The target is a carboxymuconolactone decarboxylase family protein from Actinomycetes.

Target sequence: MGRRLDFGHAAGDVYRAFIQADRALCEGPLDTRLYHLAKLRASQINQCVFCVDMHVYELKEMGETDDRLFQLVAWRESELFDARERAILAYTESATRLGDDGVPDDVWAEAARHLDEKELGALVGAVALINAFNRISVPTQNRPPIRT

Starting minibinder sequence: SRELYERIRELALGERTPAEEVELGFLTRSIIYYLAMVADPNGDDDDDDSEEARAERQFFRELAALIEEVLAKNPDAFMLRYLLWWIRAFLAN

Folding the sequences together gives this model.
């Protein structure tokens, strides 16, 4: 019913280091809205309910529309995401699932077409970090409170 | 702590520079992460009535009241609204 482990208590120094990495990414060269968008998509793929909740609220705070939030799970078919966002989302999915070819060359090339070197490095770090948070939250059964 | 509460109050109620927007965002997310990953309102904590536990609950009661004041004037403060739900869940236990 509750959490399996209070990770931030049990591994506090590790947890705080991850939080500081998140701050560095928010203050870094990748646009923060795009950072939160990538985080939400990775969290949907990994089925991390806390992270989905969190990143939806972060995006709403930044003016994200309900339509885009509802359609993100089907972004390839949606017409609501521009070329730069699509490149970031394709990278995010490949880097989250990490199939036999890792991140395919065409996915990398398209991300590199829309991001300079520092932005691309931030995206690489962002997807690695959100997958780490997903792998903490899901196994420990960390769930948001019921709001109604 | 009192100092953290006073900083959040200062940021939440005033006009903010771009740097202060980032600071409030970070503090808000950090407290949500703390409530989600560290705090255990229903756990097996044998130190249940410590001075620290009482101070923590008082901090969250005061923070909830501040957030309610902010939301009365700005109902679209979505991250503070989300934090409020976490605080209320913590205090209910």
């Amino acid at each position: 019913m509750g959490r399996r482990l209070d990770f931030g208590h049990a591994a506090g120094d590790v947890y705080r280091a991850f939080i500081q990495a998140d701050r560095a990414l928010c203050e870094g060269p990748l646009d923060t809205r795009l950072y939160h968008l990538a985080k939400l998509r990775a969290s949907q793929i990994n089925q991390c309910v806390f992270c989905v909740d969190m990143h939806v609220y972060e995006l709403k705070e930044m003016g994200e529309t309900d339509d885009r939030l509802f359609q993100l799970v089907a972004w390839r078919e949606s017409e609501l995401f521009d070329a730069r966002e699509r490149a970031i989302l394709a990278y995010t999915e490949s880097a989250t699932r990490l199939g036999d070819d890792g991140v395919p060359d065409d996915v990398w090339a398209e991300a590199a077409r829309h991001l300079d070197e520092k932005e691309l490095g931030a995206l690489v770090g962002a997807v690695a970090l959100i997958n780490a948070f997903n792998r903490i939250s899901v196994p420990t059964q960390n769930r948001p409170p019921i709001r109604t | 702590s009192r100092e953290l509460y006073e900083r959040i109050r200062e940021l939440a109620l005033g006009e903010r520079t771009p740097a202060e927007e980032v600071e409030l965002g970070f503090l808000t997310r950090s407290i949500i992460y703390y409530l989600a990953m560290v705090a255990d309102p229903n756990g097996d904590d044998d130190d249940d009535d410590s001075e620290e536990a009482r101070a923590e609950r008082q901090f969250f009661r005061e923070l909830a009241a501040l957030i309610e004041e902010v939301l009365a004037k700005n109902p679209d403060a979505f991250m503070l609204r989300y934090l409020l739900w976490w605080i209320r869940a913590f205090l209910a236990n």

However plausible, the structures and binding effects described here are predictions, not measurements.

The first candidate changes the binder's Phe78 to Tyr and Ala89 to Met, and ranks far worse than the starting design, which serves as the reference. Phe78 lies against the target's Lys60 and Glu61, and Ala89 against its Pro145. The edited binder cannot be placed reliably on the target, so no new contacts are available to explain the loss.

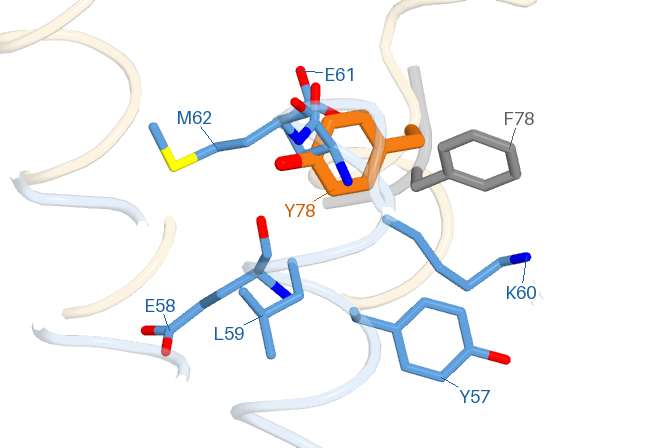
Phe78 to Tyr, overlaid on the reference pose, with the old side chain gray, the new one orange and target residues, including Lys60 and Glu61, blue. Dashes in these pictures mark polar contacts in a single prediction; the description keeps to bonds found in a majority of the models.

Changing Arg29 to Phe and Val38 to Trp is predicted to diminish binding. The tryptophan reaches further across the target, adding His9, Gly12 and Arg16, but the phenylalanine cannot reproduce the arginine's salt bridges to target Asp22 and Glu58. The lost charge pairing may outweigh the extra packing.

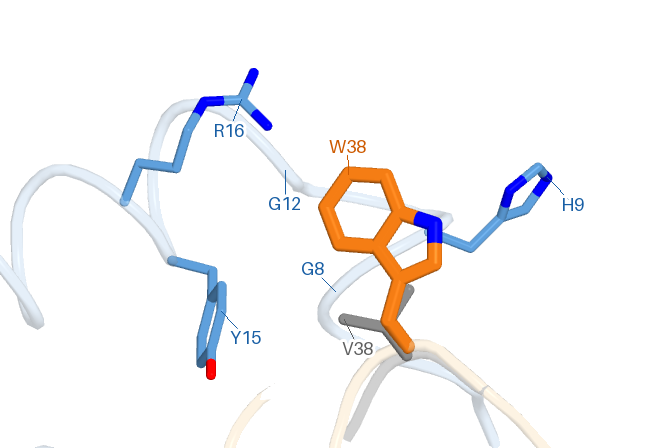
Val38 to Trp, with target Gly8, His9, Gly12, Tyr15 and Arg16.

A candidate with Phe26 to Trp and Asn42 to Asp ranks better and becomes the reference. Trp26 stays against target Arg23 while leaving Ile19. In the binder's loop, Asn42 has no lasting partner, whereas Asp42 hydrogen bonds to the backbone of target Met1. Either that bond or the broader ring beside an arginine could account for the gain.

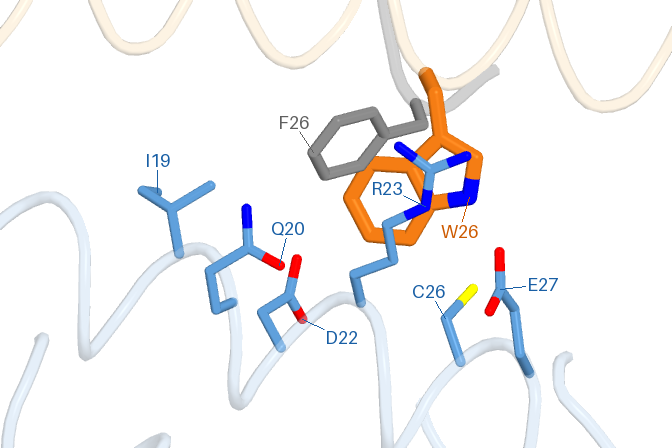
Phe26 to Trp, with target residues including Ile19 and Arg23.

With Ala39 to Met and Tyr82 to Trp, the binder is predicted to bind much more weakly. Both positions keep their target partners: Arg3 for residue 39, and Asp53, Met54 and Tyr57 for residue 82. Elsewhere, binder Tyr33 and Met37 lose backbone hydrogen bonds with target Tyr15 and Gly8, respectively, suggesting that the added bulk unseats the binder's second helix.

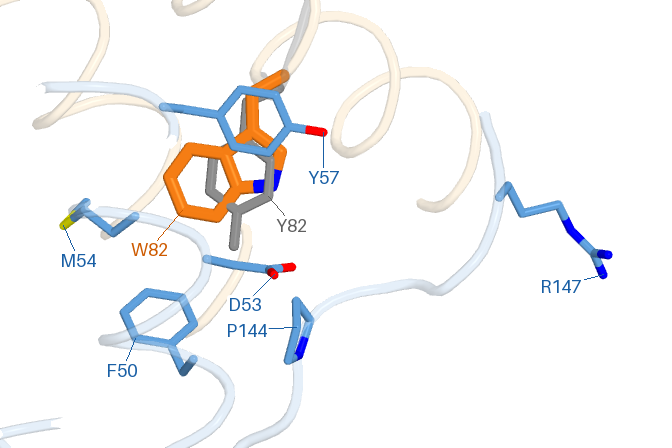
Tyr82 to Trp, with target Phe50, Asp53, Met54 and Tyr57.

The pair Arg29 to Asn and Asp76 to Asn underperforms in silico. Residue 76 only grazes target Glu61 in either form. Asn29 still meets target Met54, but offers a neutral hydrogen bond to Glu58 in place of salt bridges to Asp22 and Glu58. This acidic patch probably prefers a long, positively charged side chain.

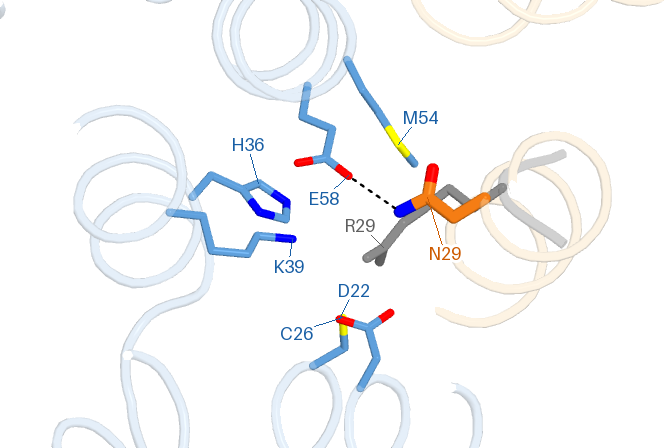
Arg29 to Asn, with target Asp22, Met54 and Glu58.

Combining Phe78 to Ile with Tyr82 to Trp is predicted to diminish binding sharply. Ile78 keeps the backbone hydrogen bond with target Glu61 but shifts its packing from that residue to Tyr57. Trp82 retains the tyrosine's partners, while binder Met79 parts from target Met54. Trp82 has now accompanied two large losses and may be too bulky, although it is not tested alone.

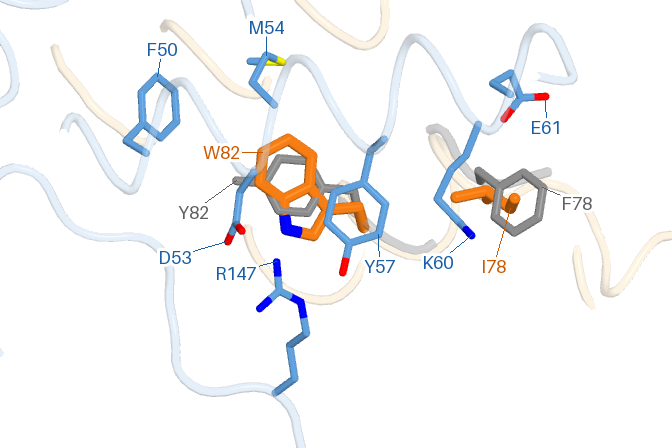
Tyr82 to Trp and Phe78 to Ile, with target Asp53, Met54, Tyr57, Lys60 and Glu61.

The next candidate carries Ile32 to Gly, Met37 to Gln and Asp42 to Thr, and ranks far worse. In the reference, Ile32 covers target Phe50 and Met54, Met37 rests on target Phe7 and Tyr15, and Asp42 bonds to target Met1. No trustworthy arrangement emerges for the new complex. Loss of hydrophobic surface is a plausible cause, as is glycine's tendency to destabilize a helix.

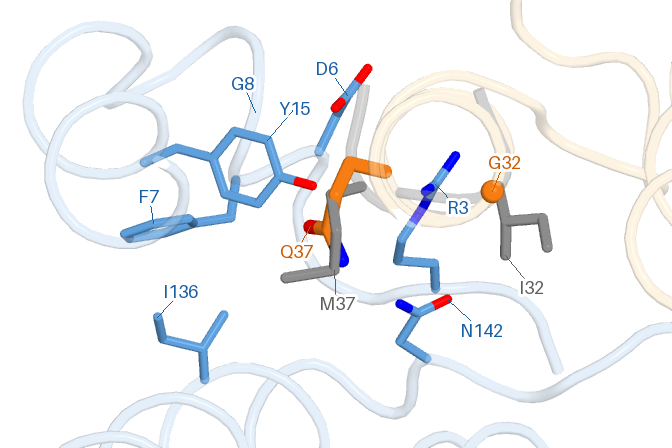
Met37 to Gln and Ile32 to Gly, with target residues including Phe7, Gly8 and Tyr15.

Together, Tyr33 to Arg, Asp42 to Asn and Phe78 to Met give a binder predicted to bind more weakly. Arg33 touches target Tyr15 and Ile19 but gives up the tyrosine's contacts with Phe50 and Met54 and its backbone hydrogen bond with Tyr15. Asn42 releases target Met1, while Met78 keeps the old partners and adds target Tyr57. A charge at position 33 may suit its largely nonpolar surroundings poorly.

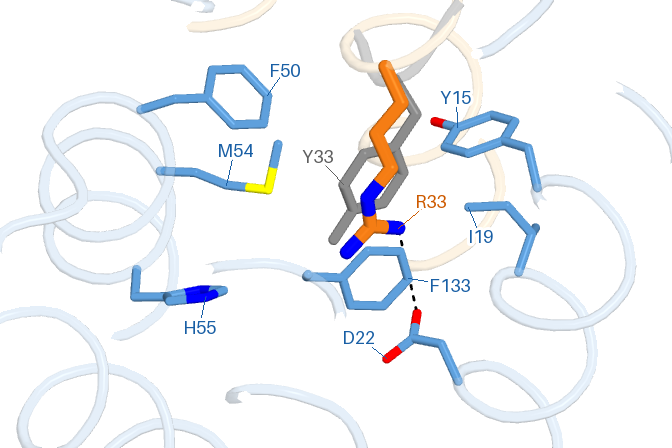
Tyr33 to Arg, with target Tyr15, Ile19, Phe50 and Met54.

Changing Met37 to Tyr and Trp85 to Leu is predicted to boost binding, and both edits pass into the reference. Tyr37 preserves the main-chain hydrogen bonds with target Phe7 and Gly8. Its ring lies among the target's Tyr15, Phe50, Phe133 and Ile136, and it hydrogen bonds to Ser137. Leu85 keeps target Arg147 but loses Tyr57. The tyrosine seems the likelier contributor, since a ring with a polar tip suits a hydrophobic pocket containing a serine.

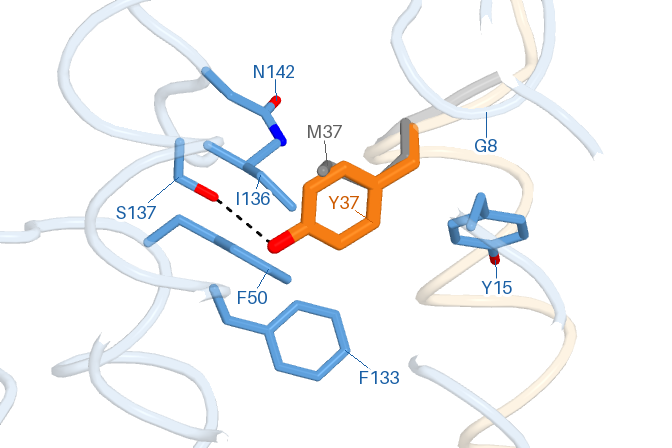
Met37 to Tyr, with target Tyr15, Phe50, Phe133, Ile136 and Ser137.

A candidate bearing Ala36 to Pro, Asp40 to Glu and Phe78 to Arg underperforms badly in silico. Pro36 loses the alanine's contact with target Phe50 and its backbone hydrogen bond with Asn142, and neighboring Tyr37 loses its main-chain bonds to target Phe7 and Gly8. Glu40 makes no lasting contact, and Arg78 brings a positive charge close to target Lys60. Helix distortion by proline and charge repulsion may both contribute.

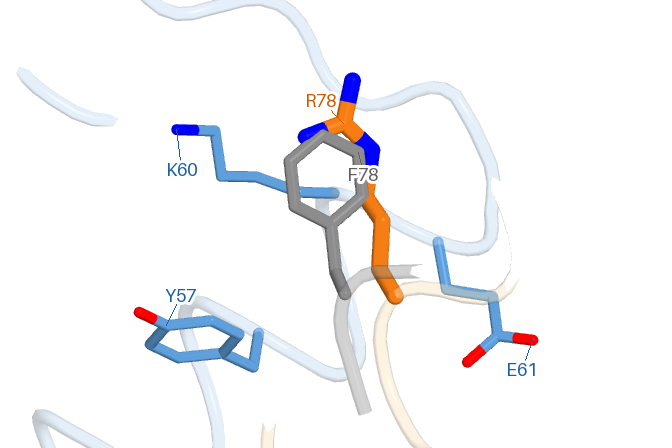
Phe78 to Arg, with target Tyr57, Lys60 and Glu61.

With Tyr37 to Phe, Val38 to Ser and Met79 to Phe, the design ranks far worse. Lacking the hydroxyl, Phe37 cannot bond to target Ser137, and it also loses Phe133 and the main-chain bond to Phe7. Ser38 only skims target Gly8 and Tyr15, where valine packs. Phe79 keeps the methionine's partners, but binder Phe78 no longer rests on target Glu61. Any of these changes could matter.

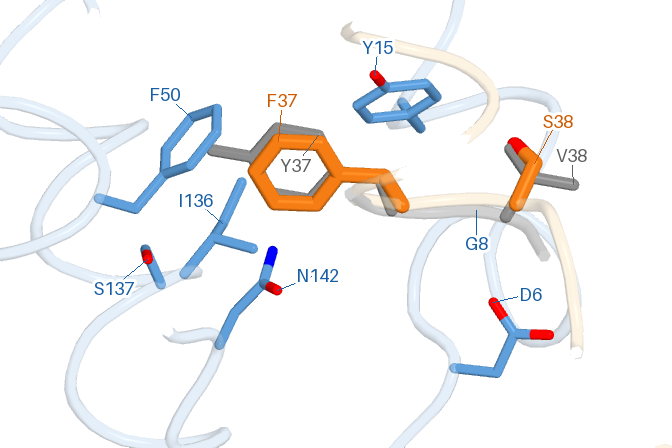
Tyr37 to Phe and Val38 to Ser, with target Gly8, Tyr15, Phe50 and Ser137.

A candidate limited to Val38 to Ser and Met79 to Phe is predicted to bind much more weakly than the reference. Ser38 gains a backbone hydrogen bond with target His9 but leaves Tyr15, and Phe79 again keeps its partners while binder Phe78 loses its packing against target Glu61. These two edits thus suffice for a large loss with Tyr37 intact, perhaps by uncovering target Tyr15 or by crowding around position 79.

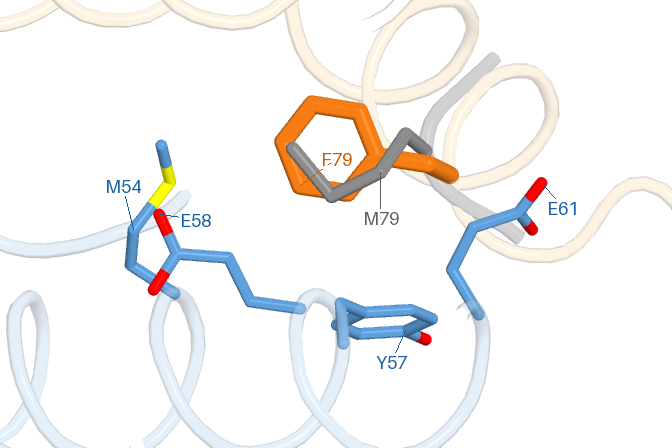
Met79 to Phe, with target Met54, Tyr57, Glu58 and Glu61.

The combination of Pro41 to Met, Phe78 to Trp and Leu85 to Ile outperforms the reference in silico and replaces it. Met41 settles against target Arg3, which proline hardly reaches. Trp78 adds target Tyr57 while retaining Lys60 and Glu61, and Ile85 adds target Pro145 while retaining Arg147. Each edit extends the packing without giving up a partner, which plausibly explains the gain, though their shares cannot be separated.

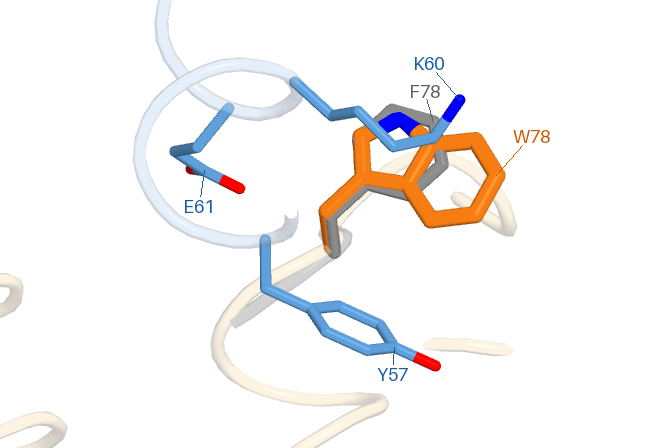
Phe78 to Trp, with target Tyr57, Lys60 and Glu61.

Changing Asp40 to Lys, Asp42 to Gly and Met79 to Ser is predicted to diminish binding. Lys40 removes a like-charge approach to target Asp6, and Gly42 surrenders only faint contacts. Ser79 keeps the backbone hydrogen bond with target Glu61 but none of the methionine's packing against Met54, Tyr57, Glu58 and Glu61. Vacating that surface probably costs more than the relief of repulsion returns.

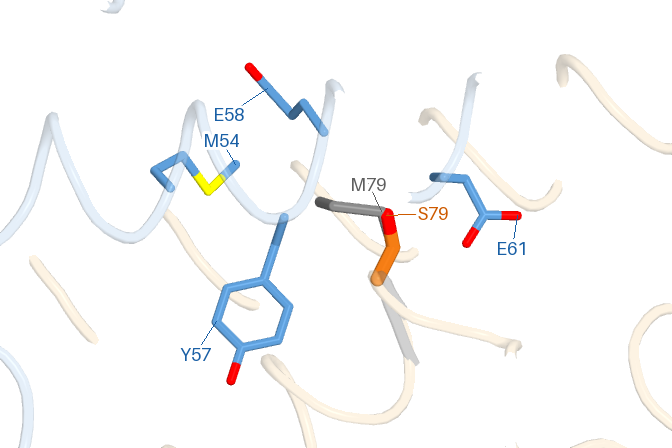
Met79 to Ser, with target Met54, Tyr57, Glu58 and Glu61.

A candidate with Arg29 to Leu and Asp42 to Glu ranks worse. Residue 42 stays at the fringe of the interface, while Leu29 keeps target Met54 but forfeits the salt bridge to Glu58. Binder Ile32 and Met79 also lose some packing. Aromatic, polar and aliphatic replacements for Arg29 have all accompanied losses, which points to a role for its charge, although each comes with a second edit.

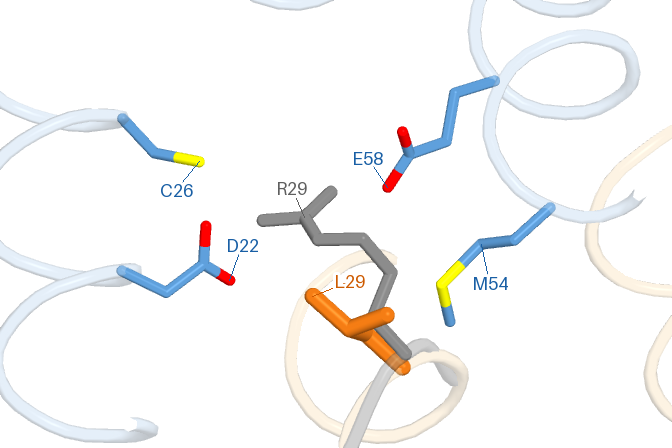
Arg29 to Leu, with target Asp22, Cys26, Met54 and Glu58.

The edits Trp26 to Gln, Tyr34 to Trp and Ala36 to Gln are predicted to diminish binding greatly. Gln26 loses the ring's packing against target Ile19 and Arg23, and Trp34 finds no stable partner. Gln36 remains on target Phe50 but loses the backbone hydrogen bond with Asn142. The backbone bonds from binder Leu35 to target Arg3, and from binder Tyr37 to target Phe7 and Gly8, also disappear. As with proline, a residue larger than alanine at position 36 may disturb this close approach.

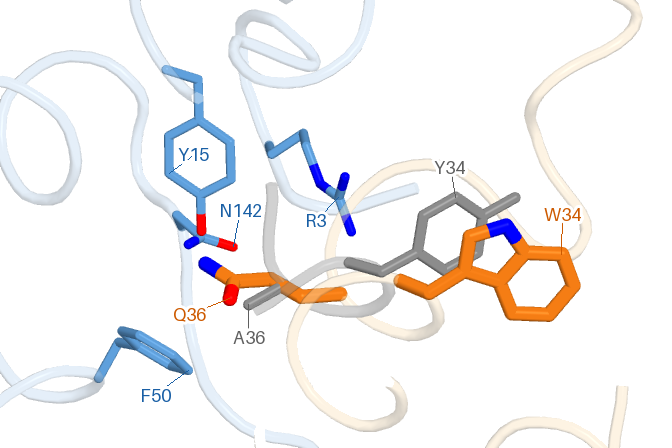
Ala36 to Gln and Tyr34 to Trp, with target Arg3, Tyr15, Phe50 and Asn142.

With Tyr37 to Asp, Val38 to Ala and Tyr82 to Arg, the binder underperforms by a wide margin in silico. It docks differently, with salt bridges from Asp37 to target Arg3 and from Arg82 to target Asp53. Residue 37 abandons its pocket, Ala38 makes no lasting contact, and residue 82 leaves target Phe50 and Met54. The new charge pairs apparently cannot replace the lost hydrophobic packing.

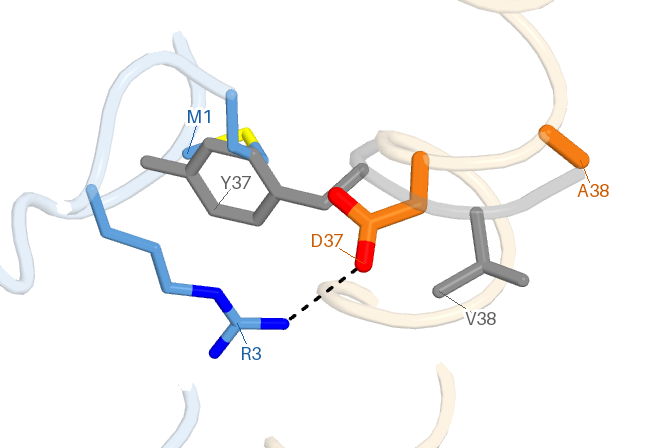
Tyr37 to Asp and Val38 to Ala, with the reference binder overlaid on the new pose beside target Met1 and Arg3.

The best design overall ranks far better than the start and has a confidently predicted interface. It carries Phe26 to Trp, Met37 to Tyr, Pro41 to Met, Asn42 to Asp, Phe78 to Trp and Trp85 to Ile, the last by way of Leu.

Final sequence: SRELYERIRELALGERTPAEEVELGWLTRSIIYYLAYVADMDGDDDDDDSEEARAERQFFRELAALIEEVLAKNPDAWMLRYLLIWIRAFLAN

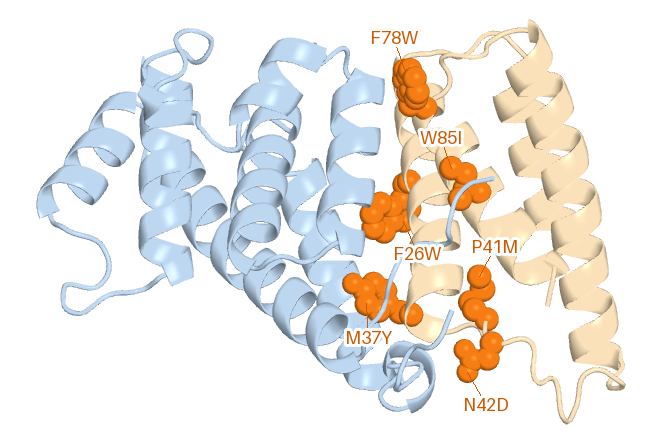
The whole final complex, with the target pale blue, the binder pale orange and the side chains that differ from the start as orange spheres.

The predictions favor a binder whose second and fourth helices cover the target's Phe50 and Met54, although the grouped edits leave each residue's role an inference. On the second helix, they favor Tyr37 in the pocket beside target Phe133, Ile136 and Ser137, supported by nonpolar or aromatic side chains at 26, 32, 33 and 38. Position 29 appears best as an arginine paired with target Glu58, and position 36 as a small alanine, leaving the nearby backbone free to bond with target Arg3, Phe7, Gly8 and Asn142. In the following loop, Met41 adds packing against target Arg3.

On the fourth helix, they favor a broad ring at 78, a flexible methionine at 79 and a tyrosine at 82 along the target surface from Asp53 to Glu61. Binder Ile85, Trp86 and Ala89 supply nonpolar contacts around target Pro145. The predictions disfavor removing the charge at 29, placing proline or a bulky residue at 36, enlarging 79 to Phe or 82 to Trp, setting a positive charge beside target Lys60, and trading the central hydrophobic contacts for small, polar or charged side chains.